# Mutating a helical minibinder against a Pseudomonas DUF3892 protein

The target, a DUF3892 domain-containing protein from Pseudomonas: MAIYSVTAARHDKDGKLIAIQGQETHGYVANTLPQVSAELRDFSVAEVLGLIEGGDKFHLVFRLSGAPVGTALIIPDGNGSLTEEQCMPGRRIADLPLF

The starting minibinder, 84 residues long: SNRESYIKNAIAFLEGISVKDMVKERKEVVQILNYYKENLKEEPEVAKTIQELIVLVKKAKTKKDLKRVEKQKQKLISILKKLQ

Predicted structure:
Amino acid sequence: MAIYSVTAARHDKDGKLIAIQGQETHGYVANTLPQVSAELRDFSVAEVLGLIEGGDKFHLVFRLSGAPVGTALIIPDGNGSLTEEQCMPGRRIADLPLF
Amino acid sequence: SNRESYIKNAIAFLEGISVKDMVKERKEVVQILNYYKENLKEEPEVAKTIQELIVLVKKAKTKKDLKRVEKQKQKLISILKKLQ
Repeated sequence: MAIYSVTAARHDKDGKLIAIQGQETHGYVANTLPQVSAELRDFSVAEVLGLIEGGDKFHLVFRLSGAPVGTALIIPDGNGSLTEEQCMPGRRIADLPLF
Repeated sequence: SNRESYIKNAIAFLEGISVKDMVKERKEVVQILNYYKENLKEEPEVAKTIQELIVLVKKAKTKKDLKRVEKQKQKLISILKKLQ
């Protein structure tokens, strides 16, 4: 089981989510200190769905004054895409920085 | 498993933000703390300690108030770390 901190999203021309960007963590946001070994990865929506099915977890991570704000799990929406479990208002997938 | 993630995420937030920034950004900080309180409500000591921190952050005006916020923040971190 791997845990990922998701920090950016990509949408197509119609505003549909097509990819997310994140990095593996040890169950929390990993970037409060320099992490020379941490690599950002791009995941297609289909890849994320397959990894969640396999037991991996994806957390939304935002920032406030440099502090990581780890929030909701990303879960399947039941229609081939992704949504959030118990997200904060204003800190949803749609609110992530674009990449 | 979600409980463990919320504990770790709360610690990372609290360790990553200064008390000055907590007060400067108090509206956002209160929203974030309420989020963790709700998602950790099965831990009554944690929920109570978070609520006390919320009250201090909302009312903080002086340097003495900032010291009170710092003490409560560190208390919360300690309690959360014991649950890991």

The site consists mostly of target strands, from His59 through Leu64, Ala67 and Val69 to Ala72, plus a loop carrying Gln86, Met88 and Arg91. The binder covers it with helix 1, helix 2 and the loop between them.

All structures and changes in binding here come from computation, not measurement. Each variant is compared with the parent, meaning the best design up to that point.

## Helix 2 and the target's Met88

The first variant changes glutamate 25 to leucine and isoleucine 32 to proline, and the modelled interface deteriorates sharply. In the parent, Glu25 rests against target Leu64, and Ile32 against target Val69 and Met88. No reliable binding arrangement emerges for the variant. Proline is the likelier cause, since it removes a branched hydrophobic side chain and interrupts the helix's backbone hydrogen bonding, but the two mutations are not separated.

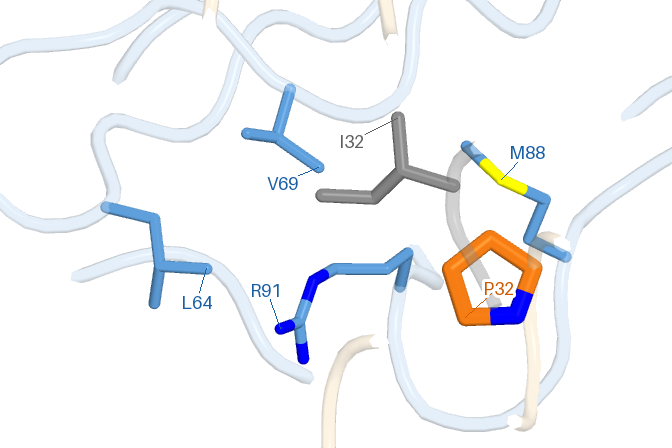
Isoleucine 32 to proline, with the old side chain gray, the new one orange, and target Leu64, Val69, Met88 and Arg91 blue. Only one of the repeated predictions is pictured each time, with dashes for its possible hydrogen bonds; the description keeps to bonds found in a majority of the models.

Mutating valine 29 to methionine and tyrosine 35 to glycine is predicted to impair binding severely. Val29 only grazes target Leu64, whereas Tyr35 lies on target Thr71 and Met88 and hydrogen bonds to the target backbone at Ala72 and Gln86. Glycine can replace none of those side-chain interactions and is a poor helix former, which may be why this variant cannot be placed with confidence.

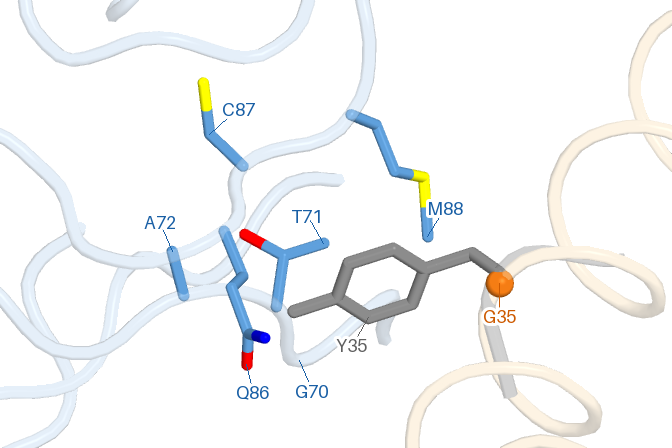
Tyrosine 35 to glycine, overlaid on the parent's pose beside target Thr71, Ala72, Gln86 and Met88.

## Helix 1 along the strands

With tyrosine 6 changed to arginine and phenylalanine 13 to tyrosine, the modelled interface gets much worse. Position 6 trades a hydrogen bond to target Gln86 for a salt bridge to target Glu85, while position 13 keeps target Val69 but loses Ala67. Contacts shift at the binder's N-terminus, and its Asp21 and Glu25 leave target Ser65 and Leu64. This suggests that the binder sits differently, and either mutation could be responsible.

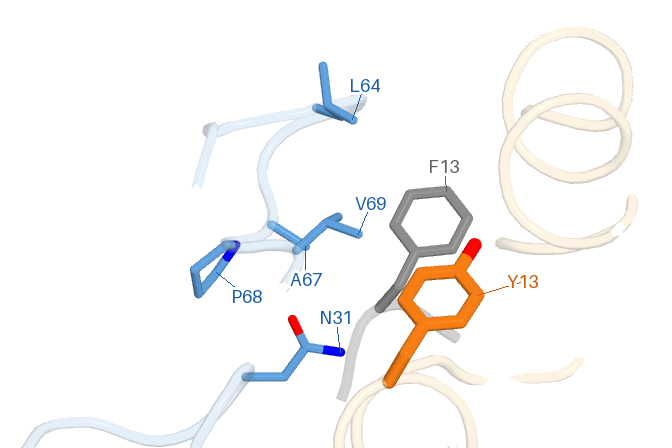
Phenylalanine 13 to tyrosine, near target Leu64, Ala67, Pro68 and Val69.

Lysine 8 to phenylalanine, paired with asparagine 9 to leucine, leaves predicted binding about the same. Lys8 lies against target Gly27 and Tyr28, but Phe8 finds no lasting partner. Leu9 retains the contact with target Gly70 and adds one with His59. A loss and a gain may be cancelling, and neither mutation is kept.

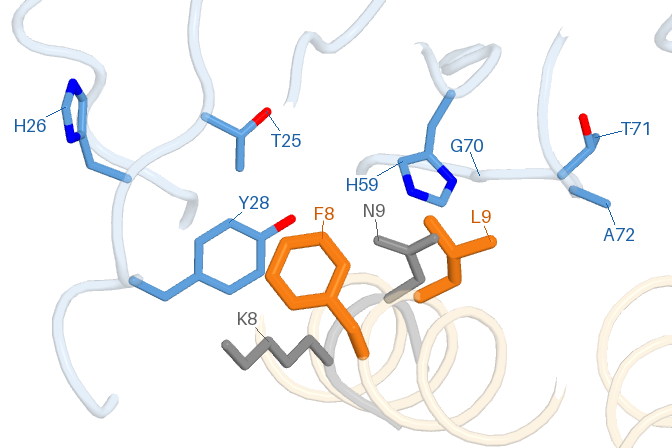
Lysine 8 to phenylalanine and asparagine 9 to leucine, with target Tyr28, His59 and Gly70.

## The Leu64 side and the interface rim

On helix 2, glutamate 28 to leucine with glutamine 31 to histidine causes a large drop in predicted binding. The parent's Glu28 touches target Leu64 and forms a salt bridge with target Arg91, which the binder's Gln31 just brushes. Leucine cannot make that charge pair, but the variant has no dependable pose, so the contacts do not establish the cause.

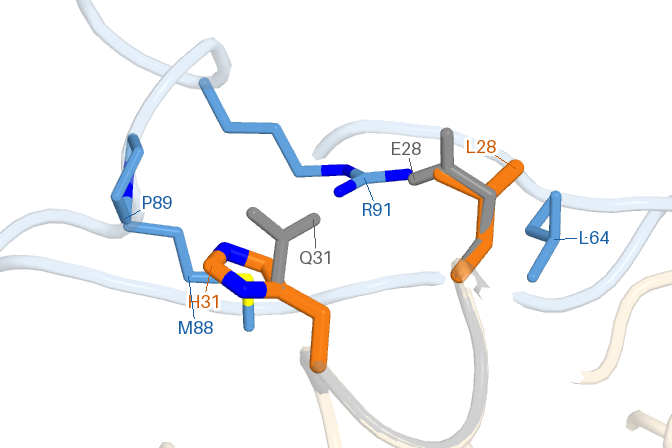
Glutamate 28 to leucine and glutamine 31 to histidine, overlaid on the parent's pose near target Leu64, Met88 and Arg91.

Changing serine 1 to arginine and asparagine 39 to glutamine makes little difference to the modelled interface. Position 1 moves from skimming target Lys57 to skimming Glu85, and position 39 on helix 2 stays barely within reach of target Gln86. The binder's Asn2 switches its hydrogen bond from target Glu85 to Lys57. Similar contacts replace one another, and the parent stays.

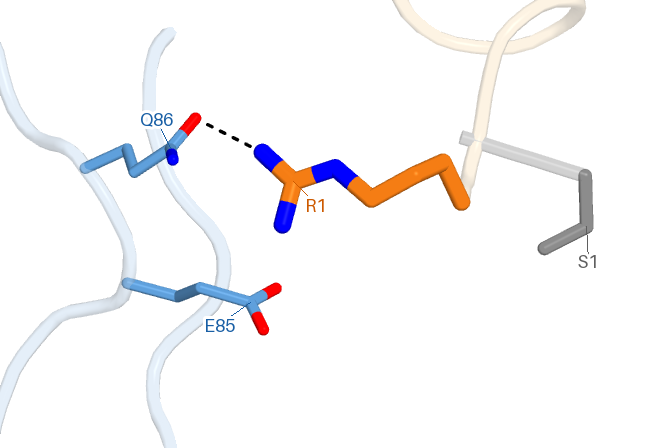
Serine 1 to arginine near target Glu85 and Gln86, with the parent overlaid on the variant's pose.

Next, isoleucine 17 to asparagine and glutamate 28 to tyrosine are predicted to impair binding greatly. Ile17, in the loop after helix 1, covers target Ala67, while Glu28 meets target Leu64 and Arg91. The variant's placement is uncertain. A polar amide is plausibly a poor partner for the alanine's methyl group, although this pair alone cannot assign the blame.

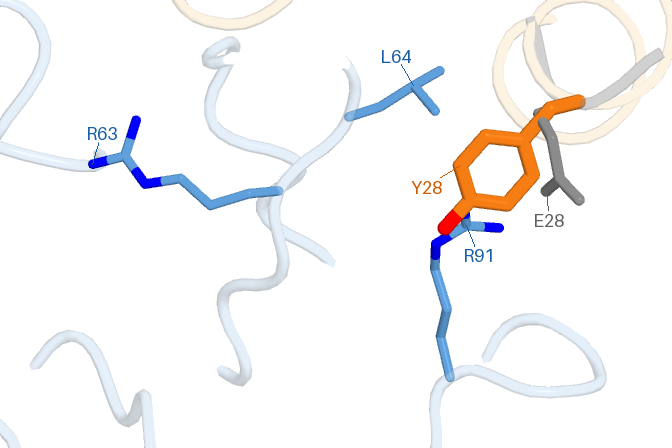
Glutamate 28 to tyrosine, overlaid on the parent's pose beside target Arg63, Leu64 and Arg91.

When phenylalanine 13 goes to histidine and glutamate 28 to aspartate, the modelled interface deteriorates badly, leaving no convincing pose. Phe13 covers target Ala67 and Val69, a nonpolar patch that probably suits the smaller, more polar histidine less well. Aspartate also has less reach than glutamate toward target Leu64 and Arg91. Both changes could contribute.

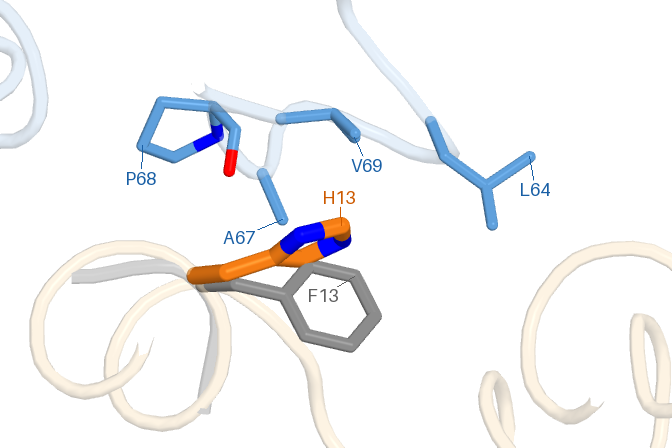
Phenylalanine 13 to histidine, overlaid on the parent's pose with target Leu64, Ala67, Pro68 and Val69.

## Around the target's Gln86 and His59

Lysine 8 to leucine together with asparagine 39 to isoleucine improves the modelled interface. Leu8 gives up target Gly27 and Tyr28 and only brushes Ile3, while Ile39 settles against target Gln86, which asparagine hardly reaches. Elsewhere, the binder's Tyr6 gains target His59, and its Asn2 moves from target Glu85 to Lys57 and Leu73. Closer packing at position 39 or a reseated helix 1 could explain the gain. Both mutations enter the new parent.

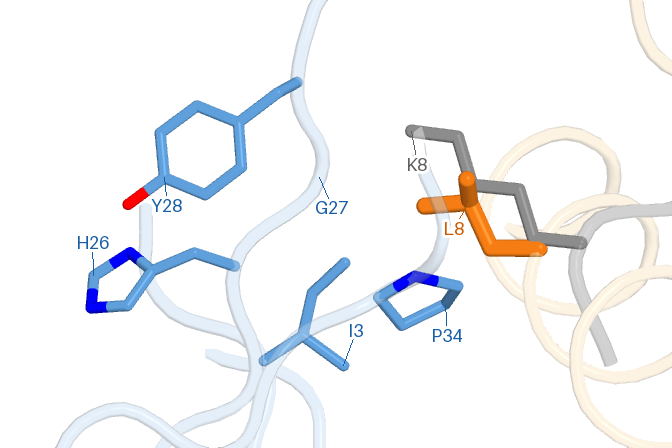
Lysine 8 to leucine, among target Ile3, His26, Gly27 and Tyr28.

On that parent, tyrosine 6 to tryptophan alone is predicted to improve binding. Here Tyr6 touches target His59, Ala72 and Leu73 and hydrogen bonds to the Leu73 backbone. Trp6 keeps the first two partners and exchanges Leu73 for target Thr71 and Gln86, while the binder's Ser5 gains target Ile3. The broader indole spans the strands and the neighbouring loop, which apparently outweighs the lost hydrogen bond. Trp6 is carried forward.

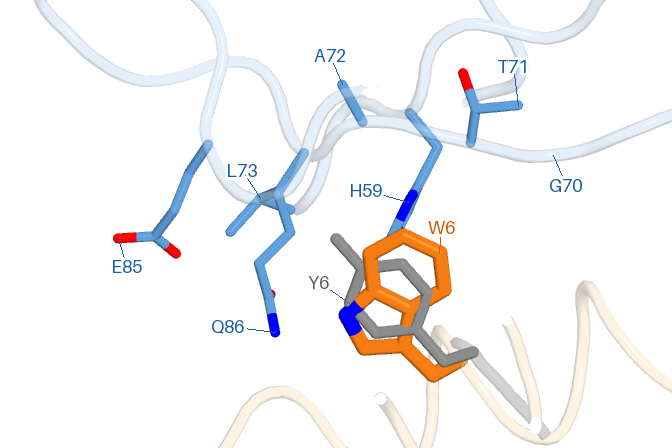
Tyrosine 6 to tryptophan, with target His59, Thr71, Ala72, Leu73 and Gln86.

The single mutation of tyrosine 35 to arginine worsens the modelled interface. Arg35 still lies along target Thr71 and Met88, but it hydrogen bonds to the target backbone at Cys87 instead of Thr71, Ala72 and Gln86. Packing against target Gln86 disappears from both this position and the binder's Ile39. A flexible, charged chain seems a poor substitute for a rigid ring that holds its hydroxyl next to the backbone.

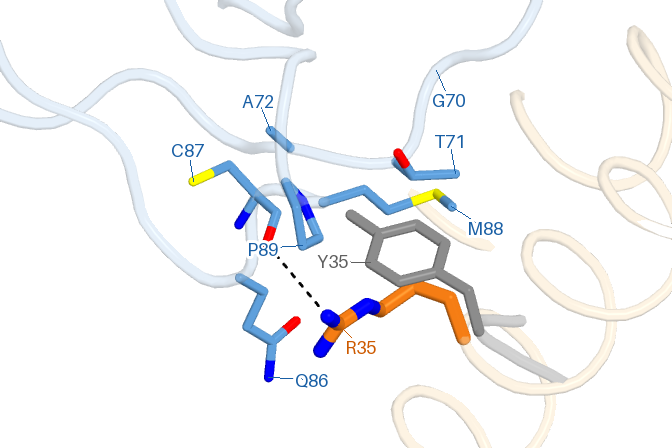
Tyrosine 35 to arginine, with target Thr71, Ala72, Gln86, Cys87 and Met88.

## The connecting loop and its flanking helices

Isoleucine 17 to phenylalanine plus glutamate 28 to glutamine is predicted to impair binding. Phe17 reaches beyond target Ala67 to Leu64 and Ser65, and Gln28 keeps target Leu64 while hydrogen bonding to Arg91. However, the binder's Phe13 loses target Ala67, and its Asn9 loses a hydrogen bond to target His59. The new ring may displace Phe13, but with gains elsewhere too, the contacts give no clear explanation.

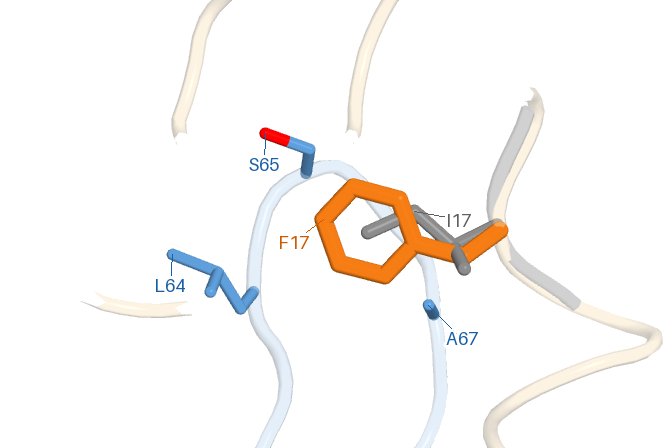
Isoleucine 17 to phenylalanine, beside target Leu64, Ser65 and Ala67.

On helix 1, serine 5 to alanine and glutamate 15 to aspartate make the modelled interface deteriorate. Ser5 nestles among target Ile3, Lys57 and His59 and hydrogen bonds to the histidine, whereas Ala5 barely reaches it. Position 15 is marginal in both forms, grazing target Tyr28 before and Ala30 after. The missing serine hydroxyl is therefore the more plausible cause.

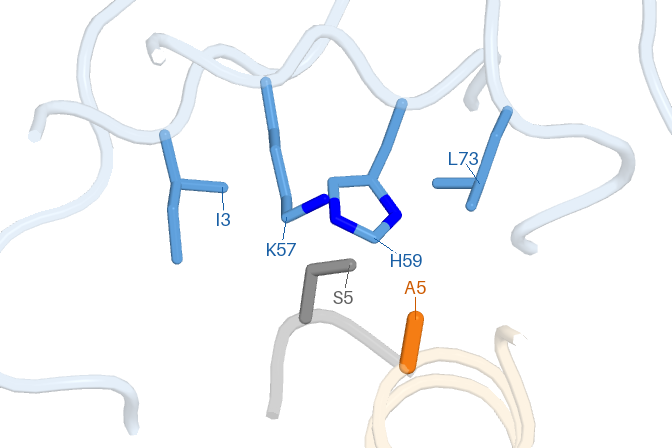
Serine 5 to alanine, with target Ile3, Lys57, His59 and Leu73.

Tested by itself, glutamate 28 to tyrosine leaves predicted binding essentially unchanged and is not adopted. Tyrosine leans on target Leu64 as glutamate does, though the binder's Ile32 loses target Met88. This points toward Asn17 as the problem in the earlier pair containing Tyr28, with the caveat that the parent has since changed.

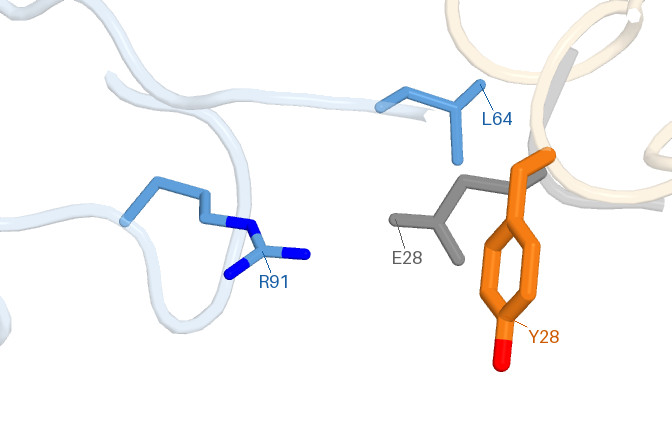
Glutamate 28 to tyrosine, next to target Leu64 and Arg91.

With glutamate 15 to lysine and isoleucine 79 to valine, the modelled interface improves. Where Glu15 only skims target Tyr28, Lys15 hydrogen bonds to the backbone of target Val29. Lysine can donate to a backbone carbonyl, which a carboxylate cannot. The binder's Leu8 also gains target His26 and Val29, and its Glu4 gains target Met1, although its Asn9 loses the hydrogen bond to target His59. Position 79, on helix 4, has no persistent target contact in either form. Lys15 is thus the likelier contributor, but it is not tested alone, and both mutations join the parent.

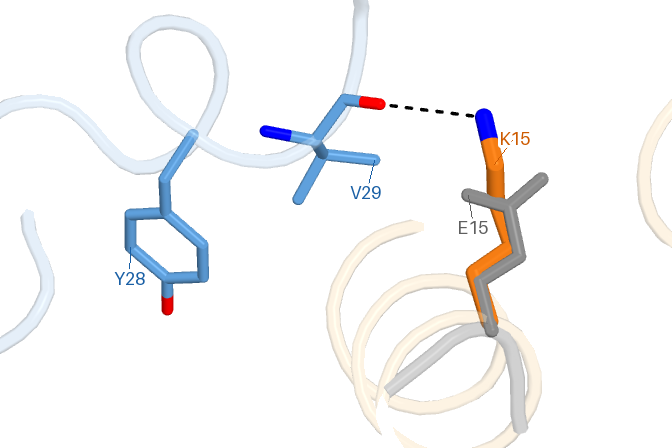
Glutamate 15 to lysine, near target Tyr28 and Val29.

At the binder's N-terminus, serine 1 to tyrosine has no appreciable effect on predicted binding. Ser1 lightly touches target Met1 and Lys57, and the tyrosine makes no stable contact, so its extra surface seems to go unused. The binder's Asn9 regains its hydrogen bond to target His59, but the parent is retained.

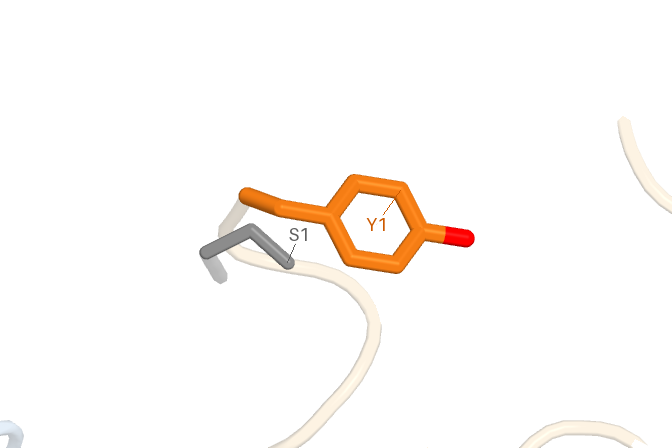
Serine 1 to tyrosine, with no target residue close enough to draw.

Back on helix 2, glutamate 25 to arginine with glutamate 28 to glutamine holds the modelled interface about level, and neither is kept. Both positions still lie against target Leu64, although the salt bridge from position 28 to target Arg91 is gone. The methylene groups of these long side chains may matter more here than their charges.

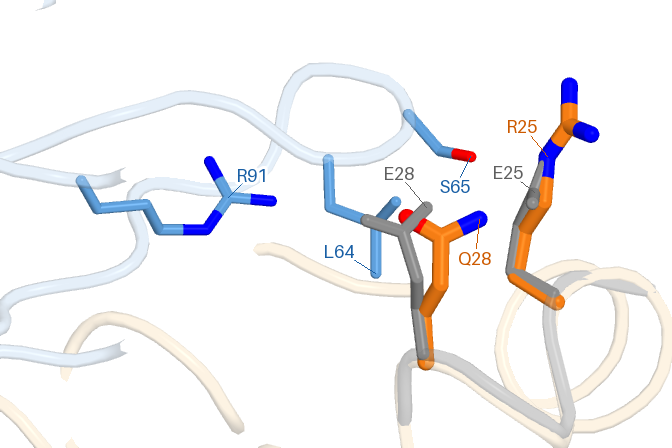
Glutamate 25 to arginine and glutamate 28 to glutamine, with target Leu64, Ser65 and Arg91.

## Helix 1 beside the target's Ile3

Leucine 8 to proline is predicted to impair binding. In this parent, Leu8 fits among target Ile3, Thr25, His26 and Val29, whereas proline merely grazes the first two. The binder's Trp6 also slips from target Gln86 toward Gly70, which its Asn9 no longer touches. Lost packing and a distorted helix are both plausible causes.

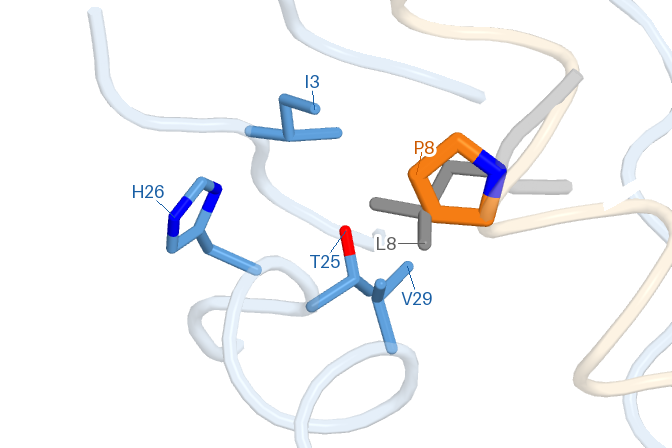
Leucine 8 to proline, among target Ile3, Thr25, His26 and Val29.

Serine 5 to aspartate, combined with glycine 16 to glutamine, weakens predicted binding. Asp5 forms a salt bridge with target Lys57 but loses the contact with Ile3 and the hydrogen bond to His59. At the end of helix 1, Gln16 rests on target Ala67 and Pro68, which glycine scarcely reaches, and hydrogen bonds to the target's Ala30 backbone. Meanwhile, the binder's Asn2, Glu4 and Trp6 lose target Lys57, Met1 and His59, respectively. The additions apparently fail to offset the disruption around position 5, though neither mutation is isolated.

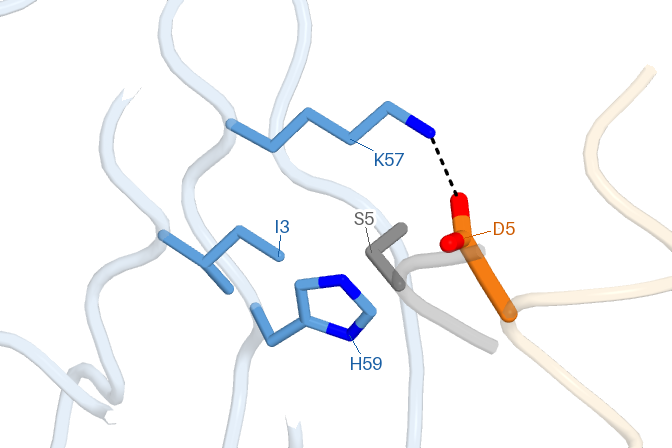
Serine 5 to aspartate, beside target Ile3, Lys57 and His59.

## The whole interface

The best design carries tyrosine 6 to tryptophan, lysine 8 to leucine, glutamate 15 to lysine, asparagine 39 to isoleucine and isoleucine 79 to valine. Its interface is modelled with confidence, and it is predicted to bind far better than the starting design.

Its sequence: SNRESWILNAIAFLKGISVKDMVKERKEVVQILNYYKEILKEEPEVAKTIQELIVLVKKAKTKKDLKRVEKQKQKLISVLKKLQ

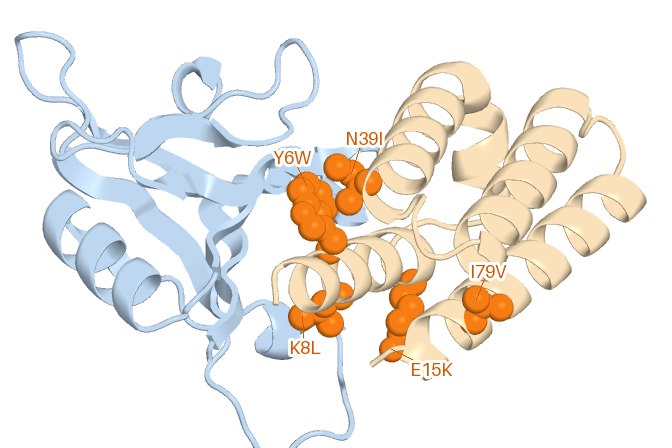
The final complex, with the target pale blue, the binder pale orange and the side chains that differ from the start as orange spheres.

On helix 1, the predictions favor a small hydrogen-bonding serine at position 5 beside target His59, and a broad tryptophan at 6, the only improvement traced to a single mutation. Leucine at 8 and lysine at 15 extend the interface toward the target's helical stretch around Val29, though each arrives with a second mutation. The nonpolar patch at target Ala67 and Val69 appears best served by the binder's Phe13 and Ile17, again on evidence from paired mutations.

On helix 2, the predictions favor tyrosine at 35, which combines ring packing with hydrogen bonds to the target backbone, flanked by isoleucines at 32 and 39. Binder positions 25 and 28 accept some other long side chains that still reach target Leu64, and position 1 tolerates both replacements tried.

The modelled results argue against proline in either contact helix, glycine or arginine at 35, more polar residues at 13 and 17, and replacing Ser5. They also caution against gaining a salt bridge at the expense of existing packing and hydrogen bonds along the target's strands.